Shaping an antibody against the FDX-ACB domain of phenylalanine--tRNA ligase

The surface this antibody covers is a stretch of beta sheet with a neighbouring helix, nearby loops and the end of the chain, where charged side chains lie among hydrophobic ones. It belongs to the FDX-ACB domain of the phenylalanine--tRNA ligase beta subunit from Xanthomonas oryzae pv. oryzae. All structures and binding effects here are computed predictions, not laboratory measurements.

The target sequence is: SRFPSVRRDLAFLVPDEVSWAAVSASVRTTVGPLLREVQLFDRYVGQGVAPGFKSLAMGLILQDNSRTLTDRDVDAVVTDVVAVIEREHRARIR

The starting antibody Fv is: VH: QVQLVQSGAEVKKPGSSVKVSCKASGYTFNNDLIHWVRQAPGQGLEWIGVIALEFGRTAYNQKFKGRATITADKSTSTAYMELSSLRSEDTAVYYCARDPAVGGIINGNLDVWGQGTLVTVSS VL: QIQLTQSPSSLSASVGDRVTITCSASSSIYDIYWYQQKPGKAPKAWIYKTSKLASGVPSRFSGSGSGTDYTLTISSLQPEDFATYYCQQSSGYSSTFGGGTKVEIK

Structure prediction before any mutation:
């Protein structure tokens, strides 16, 4: 595509049993064709993370083949991603 | 007002360690990322590393791997950067700076900077 | 590891001049951040997410770019704009700074 892509980075907690594969699949299904890529850039278990949980951090790379995405477009996608990972994977944002 | 206030200047001998403090006030010290950046005399800015305050999660510039340790104490709203095995080329002003991570979204912007701490390494 | 190269490293200009500073990344990035620093002072956030002005930054400043090539432009240089400007990229928990561009009075 000749239109620019946009990256948003997000960190969140999930229960230990939640796999990256499951999270990324939910994200891909929710965002659809606007999602060029979702990348896991950190996985952390240790001091400061409650027992039974782990921290995941991901980059969302968004692009539309027909136009430049606005900040509002991107914010809406991020909101939908947060909602799906909270609902389907018990993610905690904070 | 959101502020980052750093500890005072230090003079150190080669081979020793320094620990610089960065006290945050005017907001909740729990969701932000705190970065450490240094600037040698007459030189540019050099990123050292970061702590994600929520979990104590750290990441470092490879150059400082094994020598830099970034920590935080939420009860005093203070972040710390310790640099060990000091050399004369570590003489620099050391800054802390905030990335306000809102709702889990990492901003990337260093919106508030401490005043800087001069560390001089000389024999 | 992404390297940022700023150009020029220094420049001299007169009040009223149009000034352009470039920042080139070693590989494609998504956003650039700019900081202004005056001698003896900490850097200040200046432009974030490539083109958005930080609070209090005059409208004569603008930022643009994509991929590997980014610019900061001052449309009509003022006396208070003489400073060093740094670009920065950030991805995940990692960050890199450019070498800086010193803007001096002619």
């Amino acid at each position: 595509s000749r239109f620019p892509s946009v990256r948003r980075d997000l960190a969140f907690l999930v229960p230990d049993e939640v796999s990256w594969a499951a999270v990324s699949a939910s994200v891909r299904t929710t965002v659809g064709p606007l999602l060029r890529e979702v990348q896991l850039f950190d996985r952390y278990v240790g001091q400061g993370v409650a027992p039974g949980f782990k921290s995941l951090a991901m980059g969302l790379i968004l692009q539309d083949n027909s136009r430049t995405l606005t900040d509002r477009d991107v914010d809406a996608v991020v909101t939908d991603v947060v909602a799906v990972i909270e609902r389907e994977h018990r993610a905690r944002i904070r | 007002q959101v502020q980052l206030v750093q500890s005072g200047a230090e003079v150190k001998k080669p081979g020793s360690s320094v620990k610089v403090s960065c006290k945050a006030s005017g907001y909740t010290f729990n969701n932000d990322l705190i970065h450490w950046v240094r600037q040698a005399p007459g030189q540019g800015l050099e990123w050292i590393g970061v702590i994600a305050l929520e979990f104590g999660r750290t990441a470092y510039n490879q150059k400082f791997k094994g020598r830099a340790t970034i920590t935080a104490d939420k009860s005093t709203s203070t972040a710390y950067m310790e640099l060990s095995s000091l050399r004369s080329e570590d003489t620099a002003v050391y800054y802390c700076a905030r990335d306000p991570a809102v709702g889990g979204i990492i901003n990337g912007n260093l919106d508030v900077w401490g005043q800087g701490t001069l560390v001089t390494v000389s024999s | 590891q992404i390297q940022l190269t700023q150009s020029p490293s220094s420049l001299s200009a007169s009040v009223g001049d149009r000034v352009t500073i470039t920042c080139s990344a070693s590989s494609s990035i998504y956003d650039i951040y700019w900081y202004q620093q005056k001698p003896g002072k900490a850097p200040k956030a200046w432009i974030y997410k490539t083109s958005k002005l930080a609070s209090g930054v005059p409208s004569r400043f603008s930022g643009s770019g994509s991929g590997t090539d980014y610019t900061l432009t001052i449309s009509s240089l003022q006396p208070e704009d003489f400073a060093t400007y740094y670009c920065q990229q950030s991805s995940g928990y990692s960050s890199t700074f450019g070498g800086g561009t010193k803007v001096e009075i002619k």

Numbering runs sequentially along each chain rather than by an antibody scheme. Antibody residues are marked heavy or light, and unmarked residues are the target's. Each mutant is built on the working design, the best so far, and compared with it.

What happens on changing heavy asparagine 31 to glutamate, heavy glutamate 54 to tyrosine and light lysine 52 to arginine? Both heavy residues rest against Arg94, and the lysine forms a salt bridge with Asp71. The mutant scores above the start and becomes the working design. Heavy Tyr54 lies against Ile93 and Arg94 and hydrogen-bonds to the latter's backbone, heavy Glu31 only grazes Arg94, and the bridge persists. The tyrosine's broader contact may explain the gain, though no change is isolated.

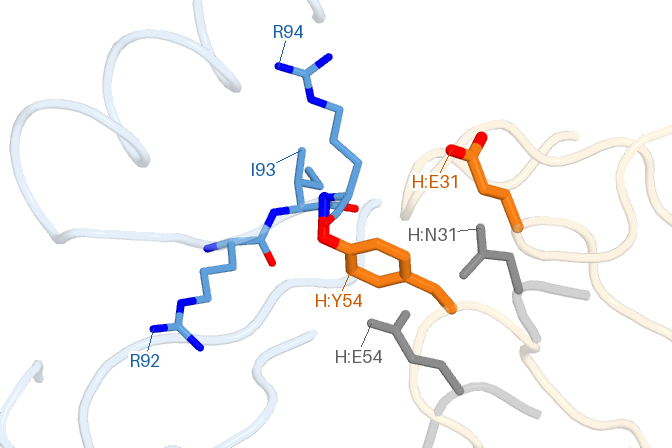
Heavy glutamate 54 to tyrosine and asparagine 31 to glutamate near Ile93 and Arg94, with old side chains gray, new ones orange and target residues blue. Throughout, dashed lines are the polar contacts of just the one model drawn; a bond that most other predictions lack is treated as absent in the text.

What about heavy tyrosine 54 to leucine, heavy arginine 57 to lysine, heavy isoleucine 105 to valine and light arginine 52 to lysine? In order, the old residues touch Ile93 and Arg94, Asp42 and Tyr44, Val78, and Asp71. This mutant scores about level, so the working design stays. Both lysines preserve the salt bridges, the leucine meets Arg94, and the shorter valine just brushes Val78. Either positive side chain seems to suit these aspartates.

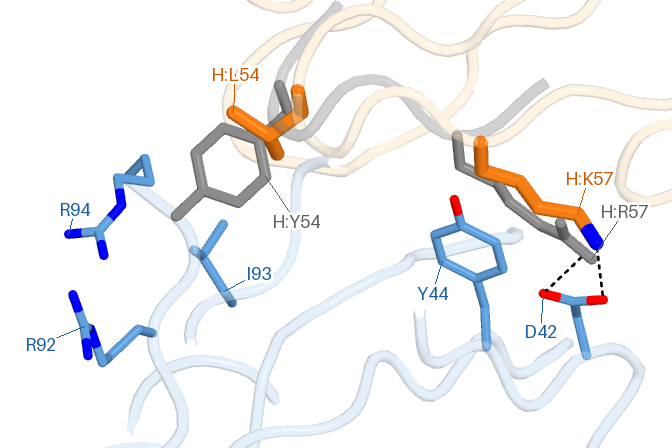
Heavy tyrosine 54 to leucine and arginine 57 to lysine, with Asp42, Tyr44 and Arg94.

Suppose heavy tyrosine 54 to leucine, heavy arginine 57 to lysine and light arginine 52 to lysine come with light glycine 92 to asparagine? The first three start from the same contacts, and the glycine's backbone hydrogen-bonds to Asp9. Predicted binding is essentially unchanged, and nothing is kept. The asparagine retains that bond, adds one to Arg7 and touches Phe41; the leucine meets Leu13, and heavy Glu31 pairs with Arg94. These added contacts bring no evident gain.

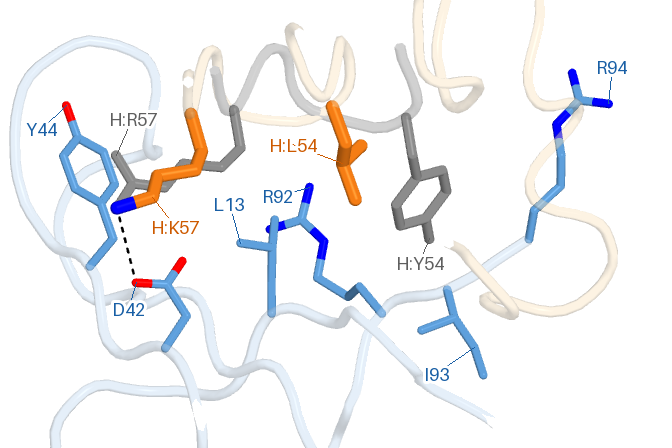
Heavy tyrosine 54 to leucine and arginine 57 to lysine, with Leu13, Asp42 and Arg94.

How do heavy tyrosine 54 to isoleucine, heavy isoleucine 105 to valine, light arginine 52 to lysine and light serine 94 to threonine fare? The tyrosine covers Ile93 and Arg94, the isoleucine Val78 and the arginine Asp71, while the serine has no lasting contact. The result is another tie, leaving the working design in place. Heavy Ile54 leans on Arg94 and the threonine stays unengaged. Heavy position 54 apparently does not need a ring.

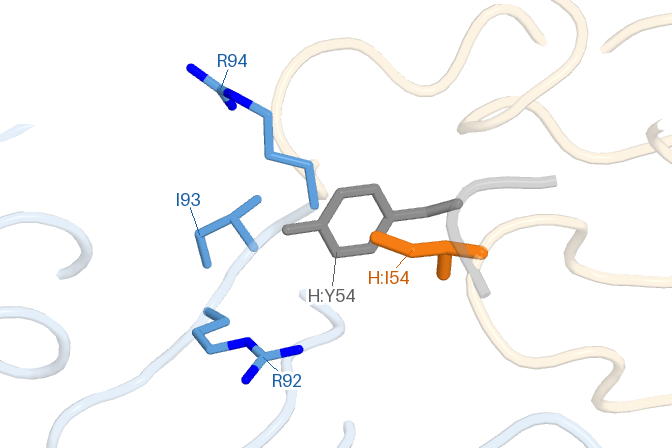
Heavy tyrosine 54 to isoleucine beside Arg92, Ile93 and Arg94.

What follows from heavy glutamate 31 to asparagine and heavy alanine 101 to phenylalanine? The glutamate skims Arg94, and the alanine, in CDR-H3, has no steady partner. The pair is predicted to improve binding and is carried forward. Heavy Phe101 reaches Ala11 and Arg94, heavy Asn31 settles against Arg94, and heavy Gly103 and Gly104 gain backbone hydrogen bonds to that same residue. The ring plausibly fills empty space and helps seat the loop.

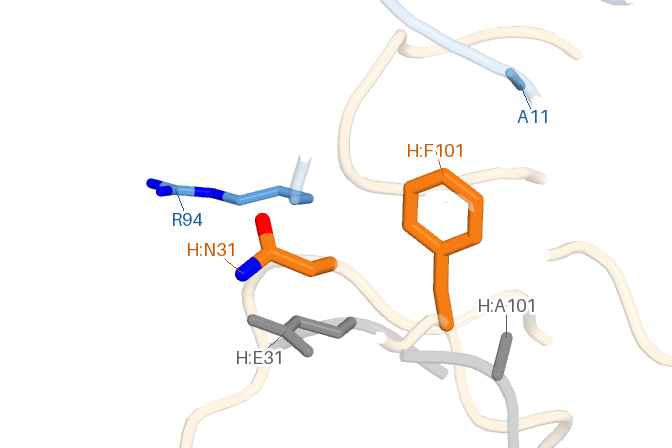
Heavy alanine 101 to phenylalanine and glutamate 31 to asparagine beside Ala11 and Arg94.

What do heavy asparagine 31 to tyrosine and light arginine 52 to valine do? The asparagine touches Arg94, and the arginine pairs with Asp71 while sitting near the like-charged Arg8. The mutant scores far below the working design and is dropped. It cannot be placed reliably on the target, so crowding by the tyrosine and loss of the salt bridge are only possible explanations.

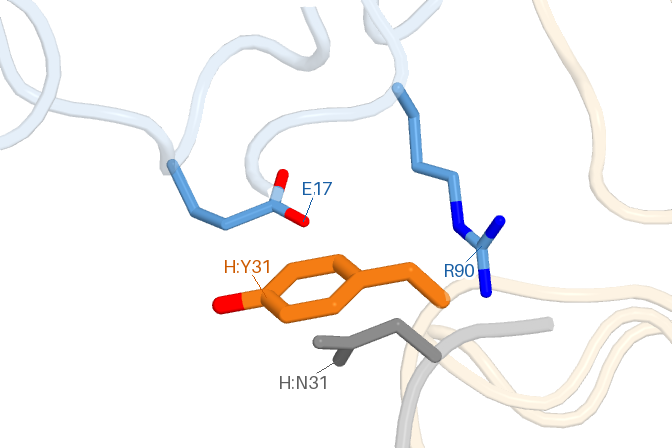
Heavy asparagine 31 to tyrosine, with the old binder overlaid on the new pose and Glu17 and Arg90 drawn.

And heavy isoleucine 105 to valine, heavy glycine 108 to arginine and light arginine 52 to lysine? The isoleucine now only brushes Asp9, Leu10 and Val78, the glycine has no stable contact, and the arginine bridges to Asp71. This set is predicted to impair binding and is not kept. Heavy Arg108 finds no partner, while heavy Phe101 and Gly103 lose contacts with Arg94. The cause of the decline is unclear.

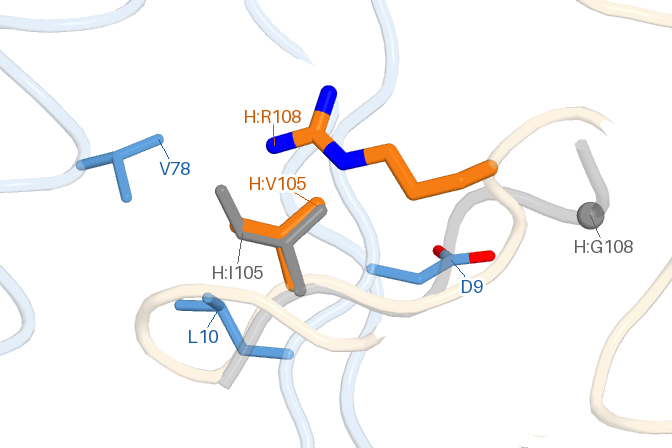
Heavy isoleucine 105 to valine and glycine 108 to arginine, with Asp9, Leu10 and Val78.

What if heavy glycine 108 to arginine and light arginine 52 to lysine instead accompany heavy tyrosine 54 to leucine and heavy asparagine 109 to leucine? The tyrosine currently touches Leu13 and Arg94, the arginine holds Asp71, and neither CDR-H3 residue engages the target steadily. The mutant scores slightly above the working design and replaces it. Heavy Arg108 now forms a salt bridge with Asp9, heavy Leu54 covers Ile93 and Arg94, and heavy Ile105 regains Val78. Heavy Leu109 has no lasting contact, but it or the retained isoleucine might help position the arginine.

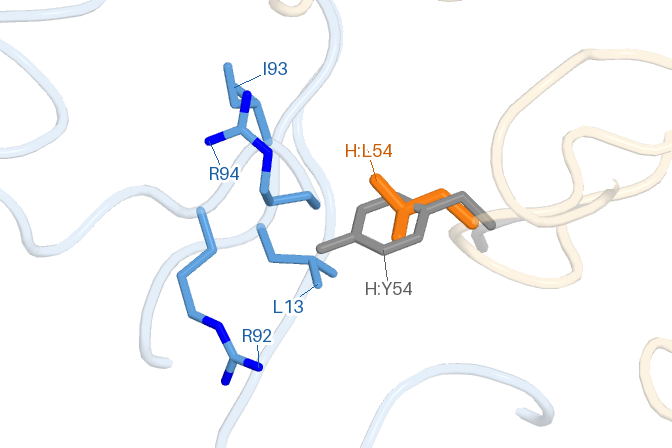
Heavy tyrosine 54 to leucine among Leu13, Ile93 and Arg94.

How does CDR-H2 respond to heavy leucine 54 to glutamine, glycine 56 to tyrosine and arginine 57 to lysine? The leucine rests on Ile93 and Arg94, the glycine skims Tyr44, Gln47 and Gly48, and the arginine holds Asp42 and Tyr44. Scoring below the working design, the mutant is set aside. The glutamine hydrogen-bonds to the Arg94 backbone, the tyrosine meets Gly48, and heavy Phe55 loses Ala11. Since the lysine keeps both contacts and is tolerated earlier, the other two changes are likelier causes.

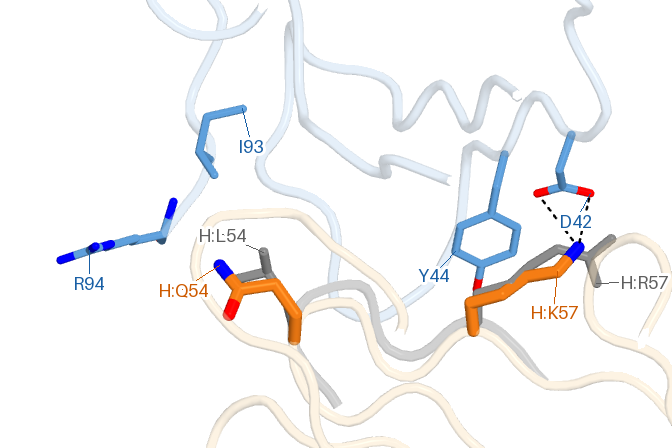
Heavy leucine 54 to glutamine and arginine 57 to lysine, with Asp42, Tyr44 and Arg94.

What comes of heavy arginine 108 to asparagine, light glycine 92 to phenylalanine and light tyrosine 93 to methionine? The arginine pairs with Asp9, the glycine grazes Phe41, and the tyrosine lies across Phe41, Asp42 and Ala57. Together they are predicted to impair binding severely and are discarded. The phenylalanine reaches Phe41 and Asp42, but the methionine holds nothing and the Asp9 bridge disappears. One new ring probably cannot make up for both losses.

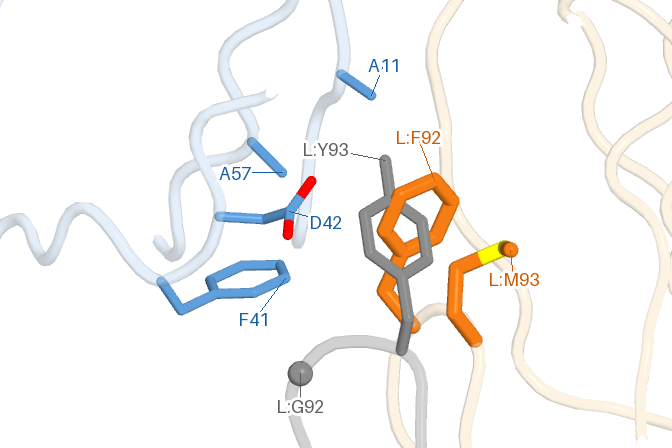
Light tyrosine 93 to methionine and glycine 92 to phenylalanine near Phe41, Asp42 and Ala57.

Where do heavy phenylalanine 55 to arginine and heavy glycine 104 to valine lead? The ring sits among Ala11, Phe12, Leu13 and Ser55, and the glycine bonds backbone to backbone with Ala11. The mutant scores far below the working design, which stands. The arginine turns to Asp42 and Tyr44, and the valine keeps the backbone bond while gaining hydrophobic neighbours, but the antibody shifts and loses its Asp71 bridge. A charge replacing the ring, or bulk replacing glycine, may force that move.

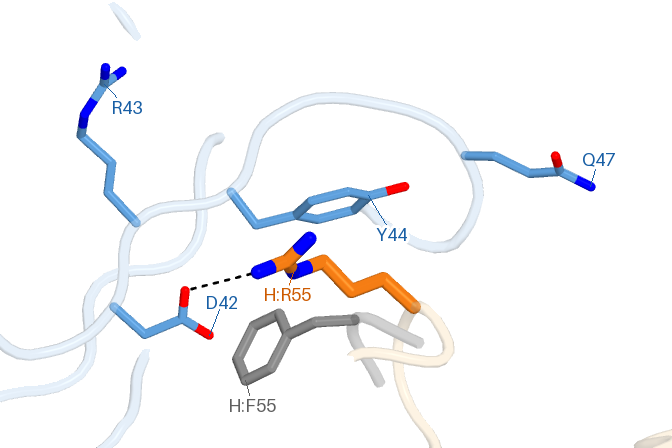
Heavy phenylalanine 55 to arginine near Asp42 and Tyr44, with the old binder overlaid on the new pose.

What is the effect of heavy arginine 57 to lysine with heavy phenylalanine 101 to leucine? The arginine contacts Asp42 and Tyr44, and the phenylalanine Ala11. The mutant scores about the same and is not adopted. The lysine keeps both partners, while the leucine hardly reaches Ala11. Heavy Ile106 gains contact with Asp9 and Ala11, perhaps compensating.

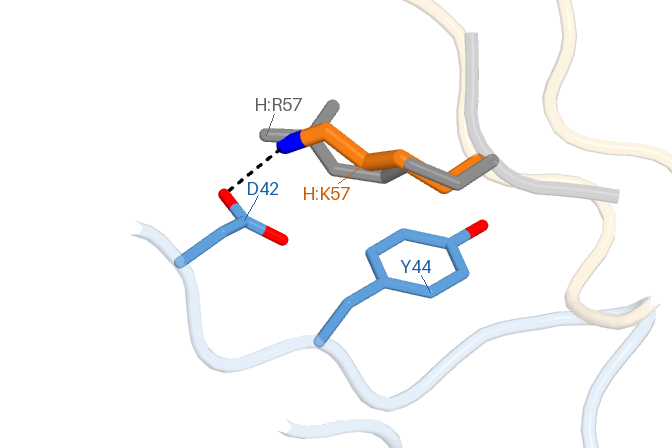
Heavy arginine 57 to lysine beside Asp42 and Tyr44.

How about heavy glycine 103 to phenylalanine with heavy isoleucine 105 to valine? The glycine lightly touches Leu10, Val82 and Ile93, and the isoleucine rests on Val78. Predicted binding holds steady, and the working design remains. The ring fits against Thr79, Val82 and Ile93 as the valine draws back from Val78, so gain and loss along the helix may cancel.

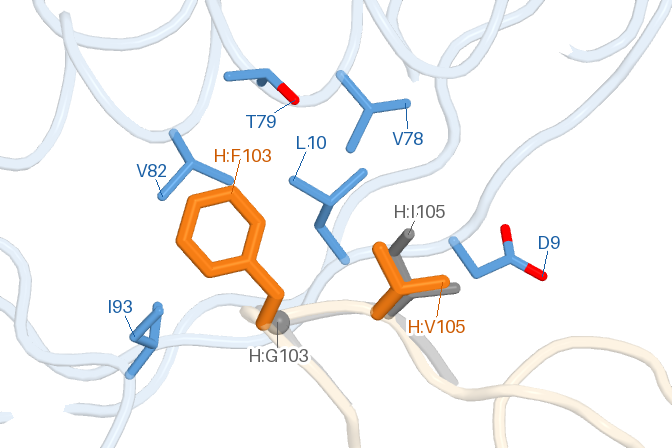
Heavy glycine 103 to phenylalanine and isoleucine 105 to valine, with Val78, Thr79, Val82 and Ile93.

What results from heavy phenylalanine 55 to leucine, heavy glycine 56 to tyrosine and light glycine 92 to methionine? The ring covers Ala11 through Leu13 and Ser55, the heavy glycine skims Tyr44, Gln47 and Gly48, and the light glycine Phe41. The combination is predicted to impair binding greatly and is left behind. Both glycine replacements press closer to those neighbours, but the pose shifts and the leucine makes only glancing contacts. Loss of the ring, added bulk or both could be responsible.

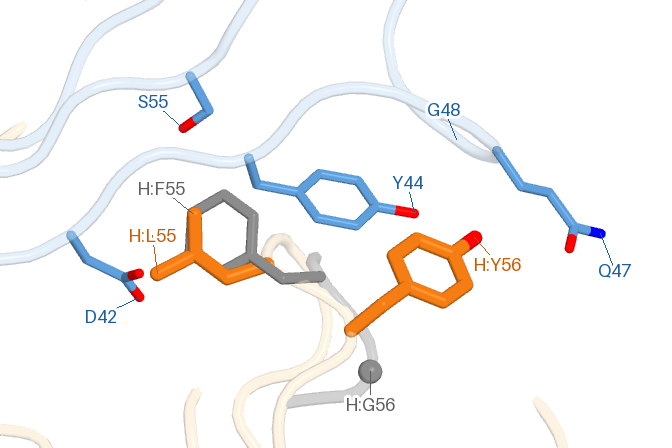
Heavy phenylalanine 55 to leucine and glycine 56 to tyrosine near Tyr44, Gln47 and Ser55, with the old binder overlaid on the new pose.

What happens with heavy arginine 57 to aspartate, heavy glycine 104 to asparagine and light lysine 49 to asparagine? The arginine bridges to Asp42, the glycine bonds to Ala11, and the lysine lies near the like-charged Arg8. This mutant scores far below the working design and goes no further. No dependable pose emerges, so contacts cannot explain it, although an aspartate facing Asp42 would be expected to repel.

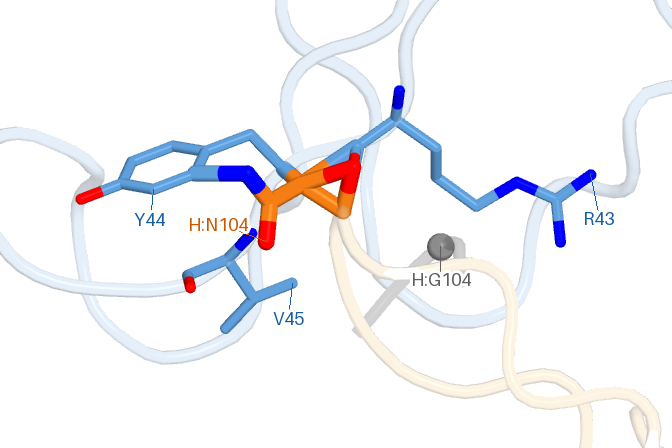
Heavy glycine 104 to asparagine, with the old binder overlaid on the new pose and Arg43, Tyr44 and Val45 drawn.

And heavy arginine 57 to phenylalanine with light lysine 52 to arginine? The old residues pair with Asp42 and Asp71 respectively, the first also touching Tyr44. The changes are predicted to impair binding sharply, and neither is kept. The ring meets Asp42 and Tyr44 but cannot form a salt bridge, and heavy Phe55 slips off Ala11 and Phe12. Because light Arg52 keeps its bridge and appears in earlier working designs, the missing heavy-chain charge is the likelier cause.

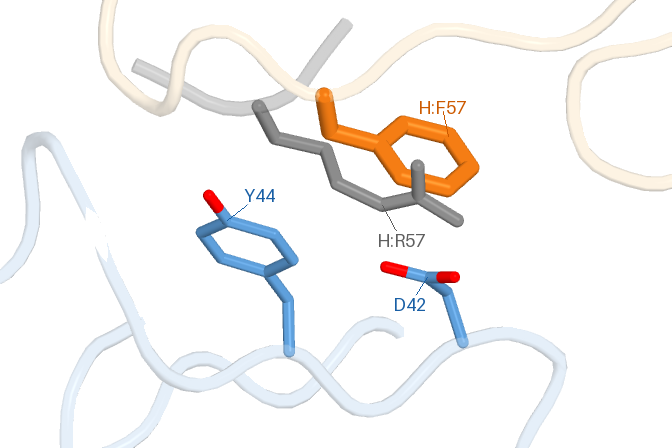
Heavy arginine 57 to phenylalanine beside Asp42 and Tyr44.

How do heavy isoleucine 105 to methionine and light lysine 52 to serine compare? The isoleucine touches Val78, and the lysine pairs with Asp71. The mutant scores below the working design and is passed over. The methionine reaches Leu10 and Val78, but the serine offers Asp71 only a hydrogen bond, and heavy Arg108 loses Asp9. Two lost salt bridges probably outweigh the extra packing.

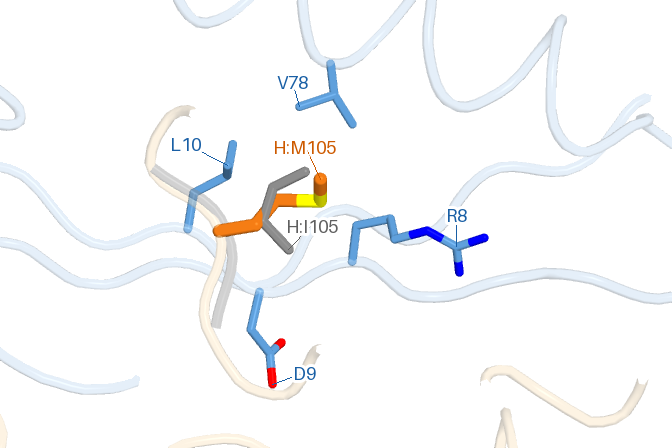
Heavy isoleucine 105 to methionine near Asp9, Leu10 and Val78.

The best design overall is the eighth mutant, which scores far above the start and has a confidently predicted interface. Its net changes are all in the heavy chain: glutamate 54 to leucine, alanine 101 to phenylalanine, glycine 108 to arginine and asparagine 109 to leucine.

Its sequence is: VH: QVQLVQSGAEVKKPGSSVKVSCKASGYTFNNDLIHWVRQAPGQGLEWIGVIALLFGRTAYNQKFKGRATITADKSTSTAYMELSSLRSEDTAVYYCARDPFVGGIINRLLDVWGQGTLVTVSS VL: QIQLTQSPSSLSASVGDRVTITCSASSSIYDIYWYQQKPGKAPKAWIYKTSKLASGVPSRFSGSGSGTDYTLTISSLQPEDFATYYCQQSSGYSSTFGGGTKVEIK

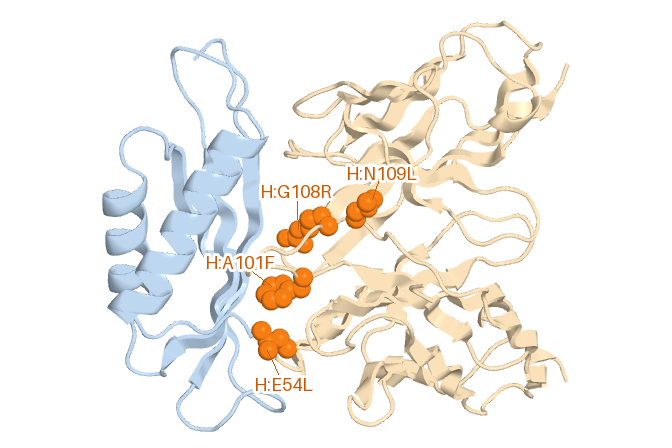
The whole final complex, with the target pale blue, the binder pale orange and side chains that differ from the start as orange spheres.

What does this target want from a binder? The predictions favor positive side chains facing three aspartates: arginine or lysine at heavy 57 for Asp42 and at light 52 for Asp71, and arginine at heavy 108 when it can reach Asp9. They favor rings on the sheet, heavy Phe55 by Ala11 through Leu13 and light Tyr93 by Phe41, along with sizeable hydrophobic residues at heavy 54 and 101. Heavy Gly104 and Ile106 supply backbone bonds to Ala11 and Asp9, with heavy Ile105 resting on Val78.

They argue against removing those charges or rings and, less certainly, against enlarging heavy Gly56 or Gly104. Because every mutant combines changes, each of these preferences is an inference.